# Designing a minibinder against the sulfur carrier protein ThiS

The target is the sulfur carrier protein ThiS from Actinomycetota.

Target sequence: MTTCTVNGRDHELERGETVARLLERLGLTGRYALVERNGEPVQRASYPEVELERGDTLIVARPVAGG

Starting binder sequence: NIYVIVDEETGEEEEVEVDALRDYPNAVLIARVDSKGIVRATLRLGGRSASVVIEAKSAAARKQHVKDFAEIAVEMLLQ

The two are predicted to dock like this:
Amino acid sequence: MTTCTVNGRDHELERGETVARLLERLGLTGRYALVERNGEPVQRASYPEVELERGDTLIVARPVAGG
Amino acid sequence: NIYVIVDEETGEEEEVEVDALRDYPNAVLIARVDSKGIVRATLRLGGRSASVVIEAKSAAARKQHVKDFAEIAVEMLLQ
């Protein structure tokens, strides 16, 4: 069983799952999400290419618009 | 364009270059960080605003998050 954490909570990873796919599965918009993986910011353009690994720690935030 | 991240406890400023705002001279970007590394940033553009709260594990990370936030916020507010 392969898991990572997202904002301190455990999530199972699908085989070969990328940052983009995980965000999509969690109902988050990858286009409008900021991600830090293991202490390093992930560029949005790379979300479809970065494969997550067991034990990865993600911090994810989504900006909100007002006005 | 050079903006600052303000430390909420000390008032010290960290400079960050935000190229995403190069074409938006009327944009106002405010960014602050607390002692736990939580960054709070707001972009005001055209009477609208966008905001984010994100924990950053290092000074380099928070600068990058502010740069990335500005890029996203411009996209969001120009829709």

All structures and binding effects here are computed rather than measured, so they may be mistaken.

1. The first mutant introduces S49T and V52L into a strand of the starting binder, which serves as the working design. The backbone of S49 hydrogen bonds to that of target G66, and V52 rests against target L34 and P63. Predicted binding is essentially unchanged, and neither mutation is kept. Both new residues retain these contacts, although binder E75 loses its salt bridges to target R31 and R44. The strand seems to accept slightly larger side chains without profiting from them.

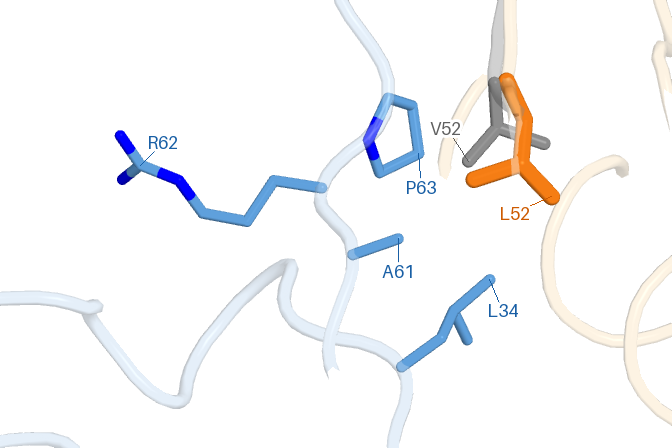
V52L beside target L34 and P63, with the old side chain in gray, the new one in orange and target residues in blue. These views use one predicted model apiece and draw its polar contacts as dashes; the text counts only contacts that most of the models share.

2. The next mutant combines R48Q in the strand with D68M in the binder's helix. R48 only grazes target A65 and G66, while D68 lies against target L34. The modelled interface deteriorates sharply, and the pair is dropped. Q48 grazes target G67, and M68 reaches target L34 and Q43. However, binder I54 and E55 leave target I59, and binder K57 loses its backbone hydrogen bond to target E36, suggesting that the binder has shifted.

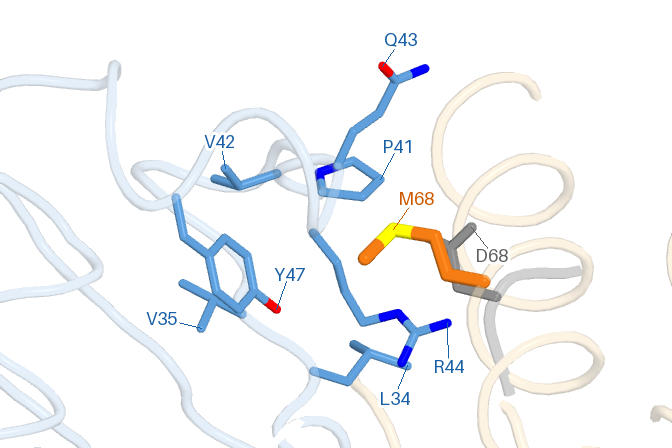
D68M among target L34, P41, Q43 and R44.

3. H65K and F69L both alter the helix. H65 hydrogen bonds to target E36 and touches target P41, and F69 sits against target P63. Predicted binding is much weaker, so the working design stands. The mutant cannot be placed reliably on the target. A flexible lysine and a smaller leucine may be poor substitutes for two rings, but their effects cannot be separated.

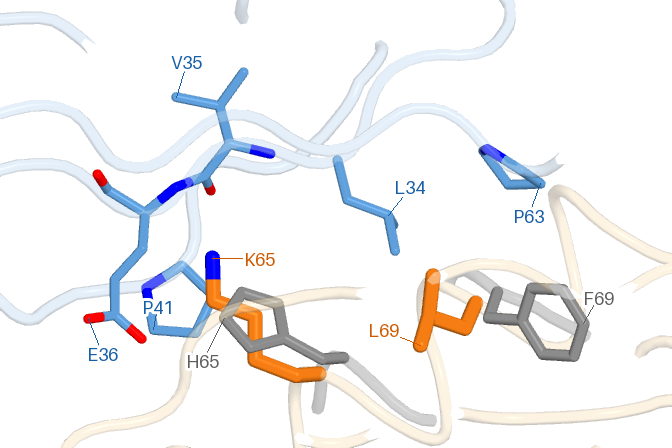
H65K and F69L, with the mutant overlaid on the working design's pose, near target E36, P41 and P63.

4. S49N and V52M return to the strand, where S49 pairs with the backbone of target G66 and V52 meets target L34 and P63. Computed binding goes down, and both mutations are discarded. N49 and M52 keep the same partners, so the contacts do not explain the loss. One possibility is that asparagine, which generally favors strands less than serine or threonine does, unsettles this segment.

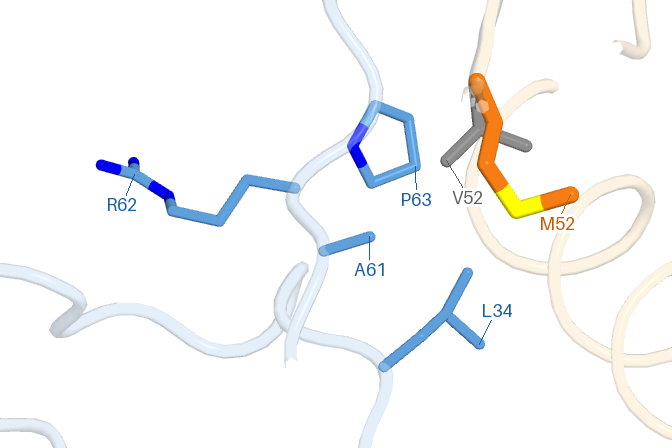
V52M next to target L34, A61 and P63.

5. This mutant carries E55T in the strand and K67R in the helix. E55 leans on target I59, whereas K67 has no lasting contact with the target. The modelled interface deteriorates, leaving the working design in place. T55 only brushes target E36 and I59, and R67 finds no steady partner. Binder K57 also leaves target I59, and binder E75 loses its salt bridge to target R31. Threonine may cover this edge of the site less well than glutamate.

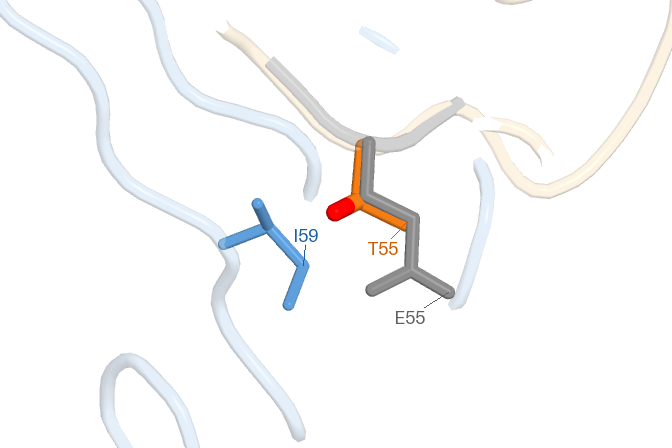
E55T beside target I59.

6. V52F is paired with the loop mutation K57R. V52 contacts target L34 and P63, while K57 lies against target E36, G39 and I59 and hydrogen bonds to that glutamate through its backbone. Computed binding goes down steeply, and neither change is retained. No dependable bound arrangement emerges. Phenylalanine may be too bulky for the valine's space, though the arginine could also contribute.

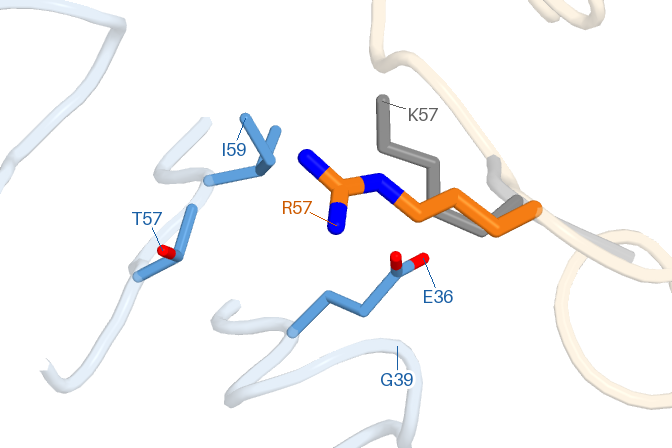
K57R near target E36, G39 and I59.

7. Q64F and E71M replace two polar helix residues. Q64 touches target P41, and E71 forms a salt bridge with target R44. Predicted binding is far weaker, and the mutant is set aside. F64 spreads over target P41, V42 and Q43, but M71 hardly reaches target R44, which now pairs with binder D68. Binder I54 loses target I59. The added helix contacts may come at the expense of the strand's fit.

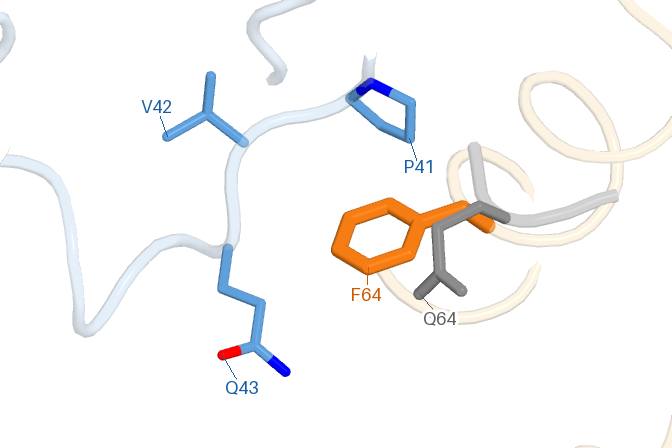
Q64F alongside target P41, V42 and Q43.

8. The next mutations are S49E in the strand and I72M in the helix. S49 bonds to the backbone of target G66, and I72 sits among target Y32, L34, R44 and P63. The modelled interface improves, and this mutant becomes the working design. E49 keeps the backbone bond, while M72 exchanges target P63 for A33. Binder E75 now lies against target Y32 and binder D68 hydrogen bonds to target Q43, although the salt bridges from binder E71 to target R44 and from binder E75 to target R31 disappear. The longer, unbranched methionine may fit this patch better, but its effect is not isolated.

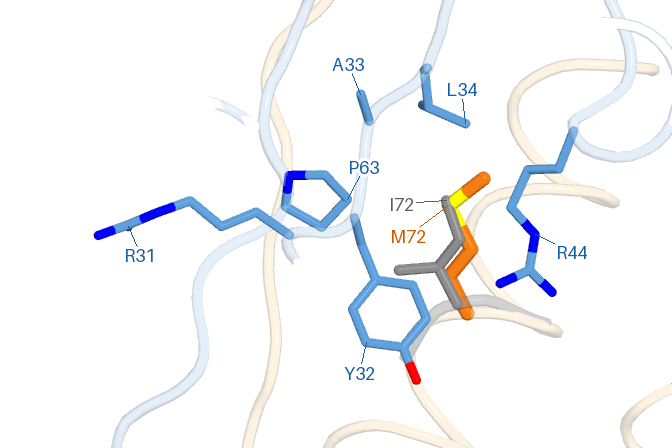
I72M among target Y32, A33, L34, R44 and P63.

9. E55M and E75D replace two glutamates. E55 touches target I59, while E75, in the helix, lies against target Y32, hydrogen bonds to it and forms a salt bridge with target R44. Computed binding goes down greatly, so both glutamates stay. M55 merely skims target E36 and I59, D75 keeps only the hydrogen bond, and binder D68 loses its bond to target Q43. Aspartate has the same charge but is probably too short to serve both partners.

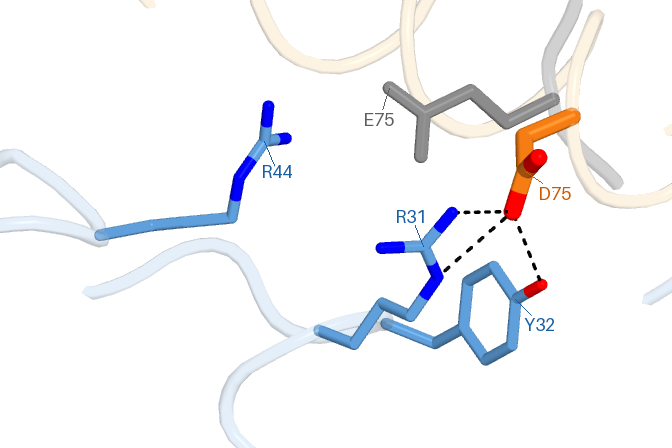
E75D near target R31, Y32 and R44.

10. S51I and H65L place aliphatic side chains in the strand and helix. S51 pairs with the backbone of target V64, and H65 contacts target E36 and P41, hydrogen bonding to the former. Predicted binding is stronger, and both mutations enter the working design. I51 preserves the backbone bond, L65 retains only target P41, and binder D68 loses its bond to target Q43. These contacts do not account for the gain. Isoleucine may steady the strand, or leucine may be easier to bury than a polar histidine.

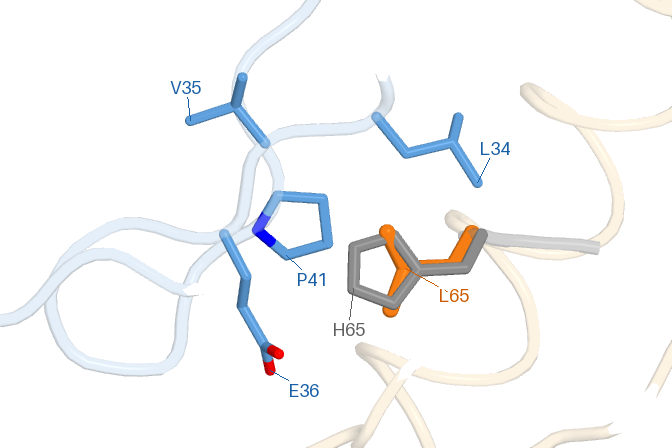
H65L beside target L34, E36 and P41.

11. This mutant combines E49S with M72V. E49 makes the backbone bond to target G66, and M72 lies across target Y32, A33, L34 and R44. The modelled interface deteriorates severely, and the working design is kept. S49 holds the backbone bond, but V72 reaches only target Y32 and R44. Binder V52, I54 and E75 also lose their packing against target L34, I59 and Y32, respectively. Valine is probably too small for a space that isoleucine and methionine can fill.

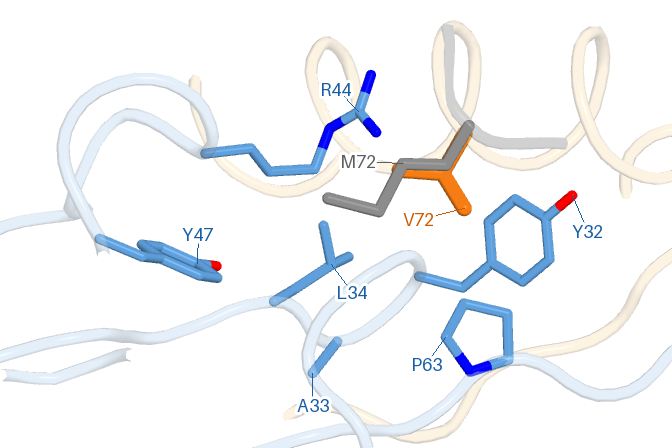
M72V among target Y32, A33, L34 and R44.

12. V52F now appears with E75Q. V52 rests on target L34 and P63, and E75 engages target Y32 and R44. Predicted binding is much weaker, so neither is adopted. The model gives no trustworthy placement. Glutamine cannot form a salt bridge, but the first mutant lost the bridges from binder E75 at little cost. Crowding by F52, shared with mutant 6, is therefore a plausible cause.

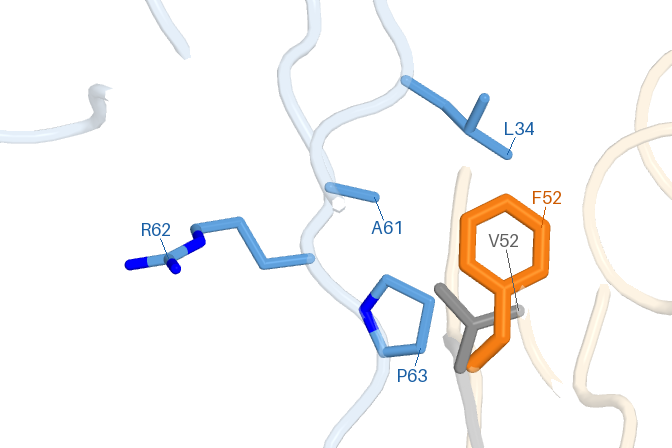
V52F next to target L34, A61 and P63.

13. I51Y in the strand accompanies M76K in the helix. I51 pairs with the backbone of target V64, and M76 covers target Y32, P63, V64 and A65. Computed binding goes down sharply, and the pair is rejected. Y51 keeps the backbone bond, while K76 touches only target Y32 and A65. A charged tip probably suits this largely nonpolar patch poorly, although the tyrosine at binder position 51 may share the blame.

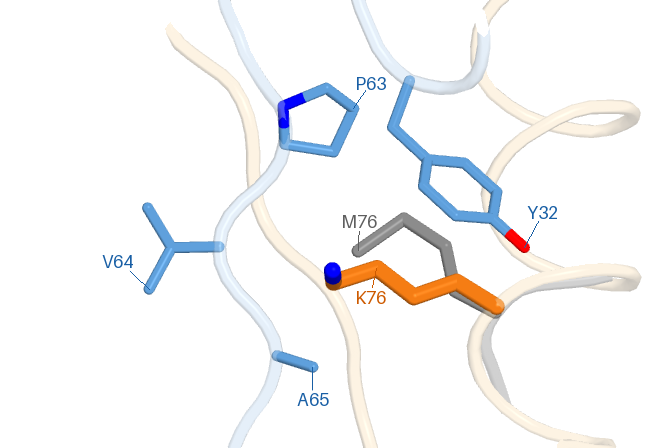
M76K beside target Y32, P63, V64 and A65.

14. Q64K and M76D put charges at two helix positions. Q64 meets target P41, and M76 spans target Y32, P63, V64 and A65. A large deterioration of the modelled interface follows, and the working design stays as it is. The mutant's position on the target is uncertain. As with lysine, burying a charge at binder position 76 is likely to be costly, and aspartate also lacks methionine's reach.

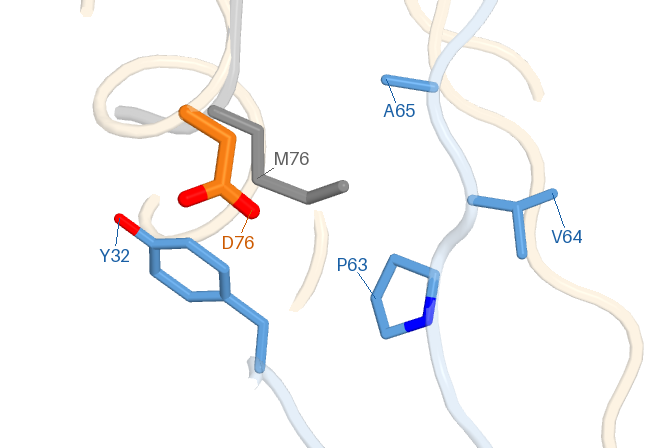
M76D, with the mutant overlaid on the working design's pose, near target Y32, P63, V64 and A65.

15. L65M and D68M place methionines on neighboring helical turns. L65 contacts target P41, while D68 now only brushes target L34 and P41. Predicted binding is weaker, and neither mutation carries forward. Both methionines reach target L34, and M65 keeps target P41. Meanwhile, binder V52 loses target L34, and binder I54 loses target I59 and A61. As in mutant 2, extra bulk on the helix may displace the strand.

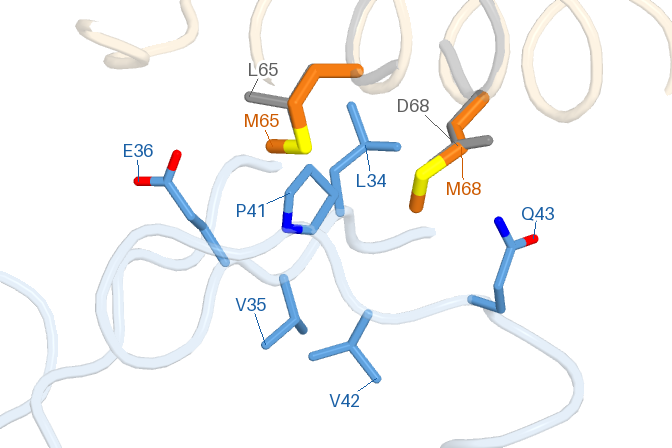
L65M and D68M near target L34, E36, P41 and Q43.

16. The next mutant joins R48Y to F69M. R48 lightly touches target A65, G66 and G67, and F69 rests on target P63. Computed binding goes down by a wide margin, so both are dropped. Without a reliable complex, new contacts cannot be assigned. Together with mutant 3, this suggests that the target proline prefers an aromatic ring to an aliphatic neighbor at binder position 69.

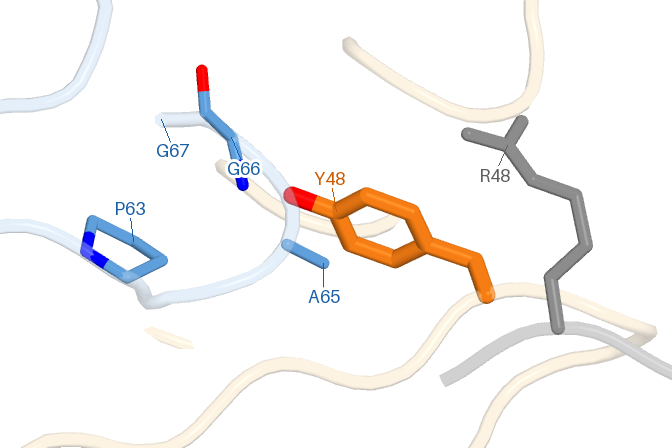
R48Y beside target A65, G66 and G67.

17. G47R and E49K add positive charge to the strand and the loop before it. G47 grazes target G67, and E49 bonds to the backbone of target G66. Computed binding holds about level, and the working design is retained. Both contacts persist in the mutant. Tolerance of a charge reversal suggests that binder position 49 acts mainly through its backbone, making I72M the likelier source of the gain in mutant 8.

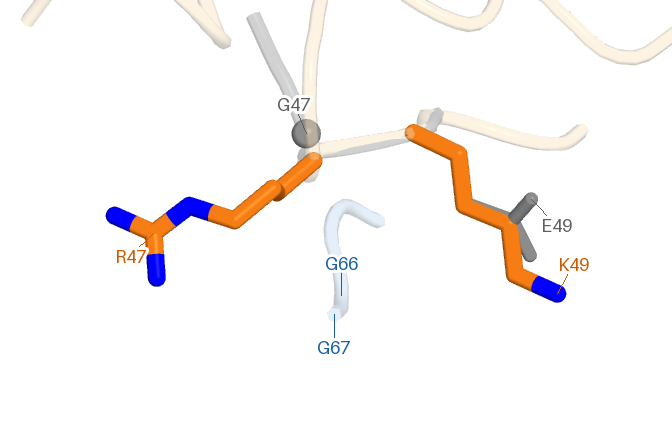
E49K and G47R near target G66 and G67.

18. K57Q and F69N introduce amides into the loop and helix. K57 lies against target E36 and G39, with a backbone hydrogen bond to the former, and F69 contacts target P63. Predicted binding is far weaker, and the mutant is discarded. It has no convincing docked position. Loss of the ring at binder position 69 is again a plausible cause, though K57Q may contribute.

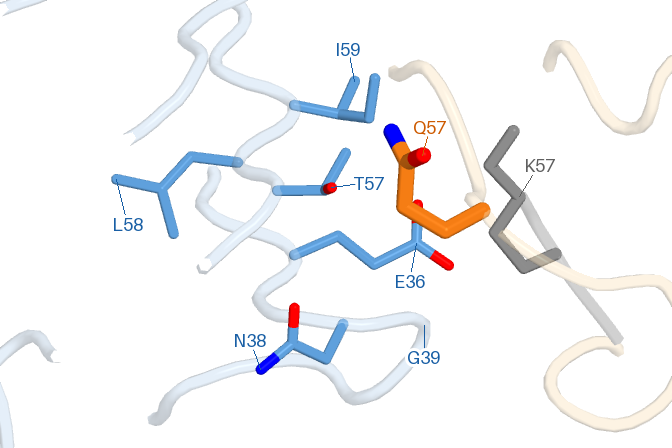
K57Q, with the mutant overlaid on the working design's pose, near target E36, G39 and I59.

The best design overall is mutant 10, which carries S49E, S51I, H65L and I72M. Its predicted binding is much stronger than that of the starting binder, and its interface is modelled with confidence.

Final binder sequence: NIYVIVDEETGEEEEVEVDALRDYPNAVLIARVDSKGIVRATLRLGGREAIVVIEAKSAAARKQLVKDFAEMAVEMLLQ

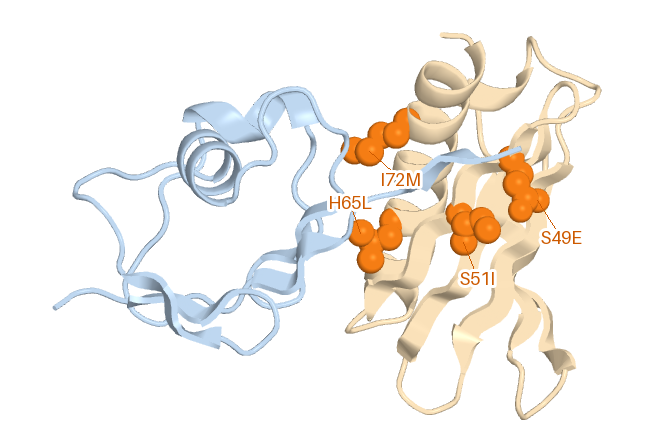
The final complex, with the target in pale blue, the binder in pale orange and side chains that differ from the start as orange spheres.

The predictions favor a binder that pairs a strand with the target's tail and covers the nonpolar surface beside it. Binder positions 49 and 51 supply backbone hydrogen bonds to target G66 and V64. The first accepts either charge, and isoleucine suits the second. Binder V52 and I54 cover target L34, I59, A61 and P63, with valine or leucine preferred at 52. In the following loop, binder K57 holds target E36 through its backbone.

On the binder's helix, the favored residues are glutamine at 64 and leucine at 65 against target P41, phenylalanine at 69 against target P63, and long, nonpolar methionines at 72 and 76 around target Y32. Glutamate at binder position 75 has the length to reach both target Y32 and R44.

The predictions disfavor a binder with phenylalanine at 52, methionine at 68, no ring at 69, a short side chain at 72 or 75, or a charge at 76. Because the mutations come in pairs, each of these preferences is an inference. More broadly, they favor keeping the strand seated over adding contacts from the helix.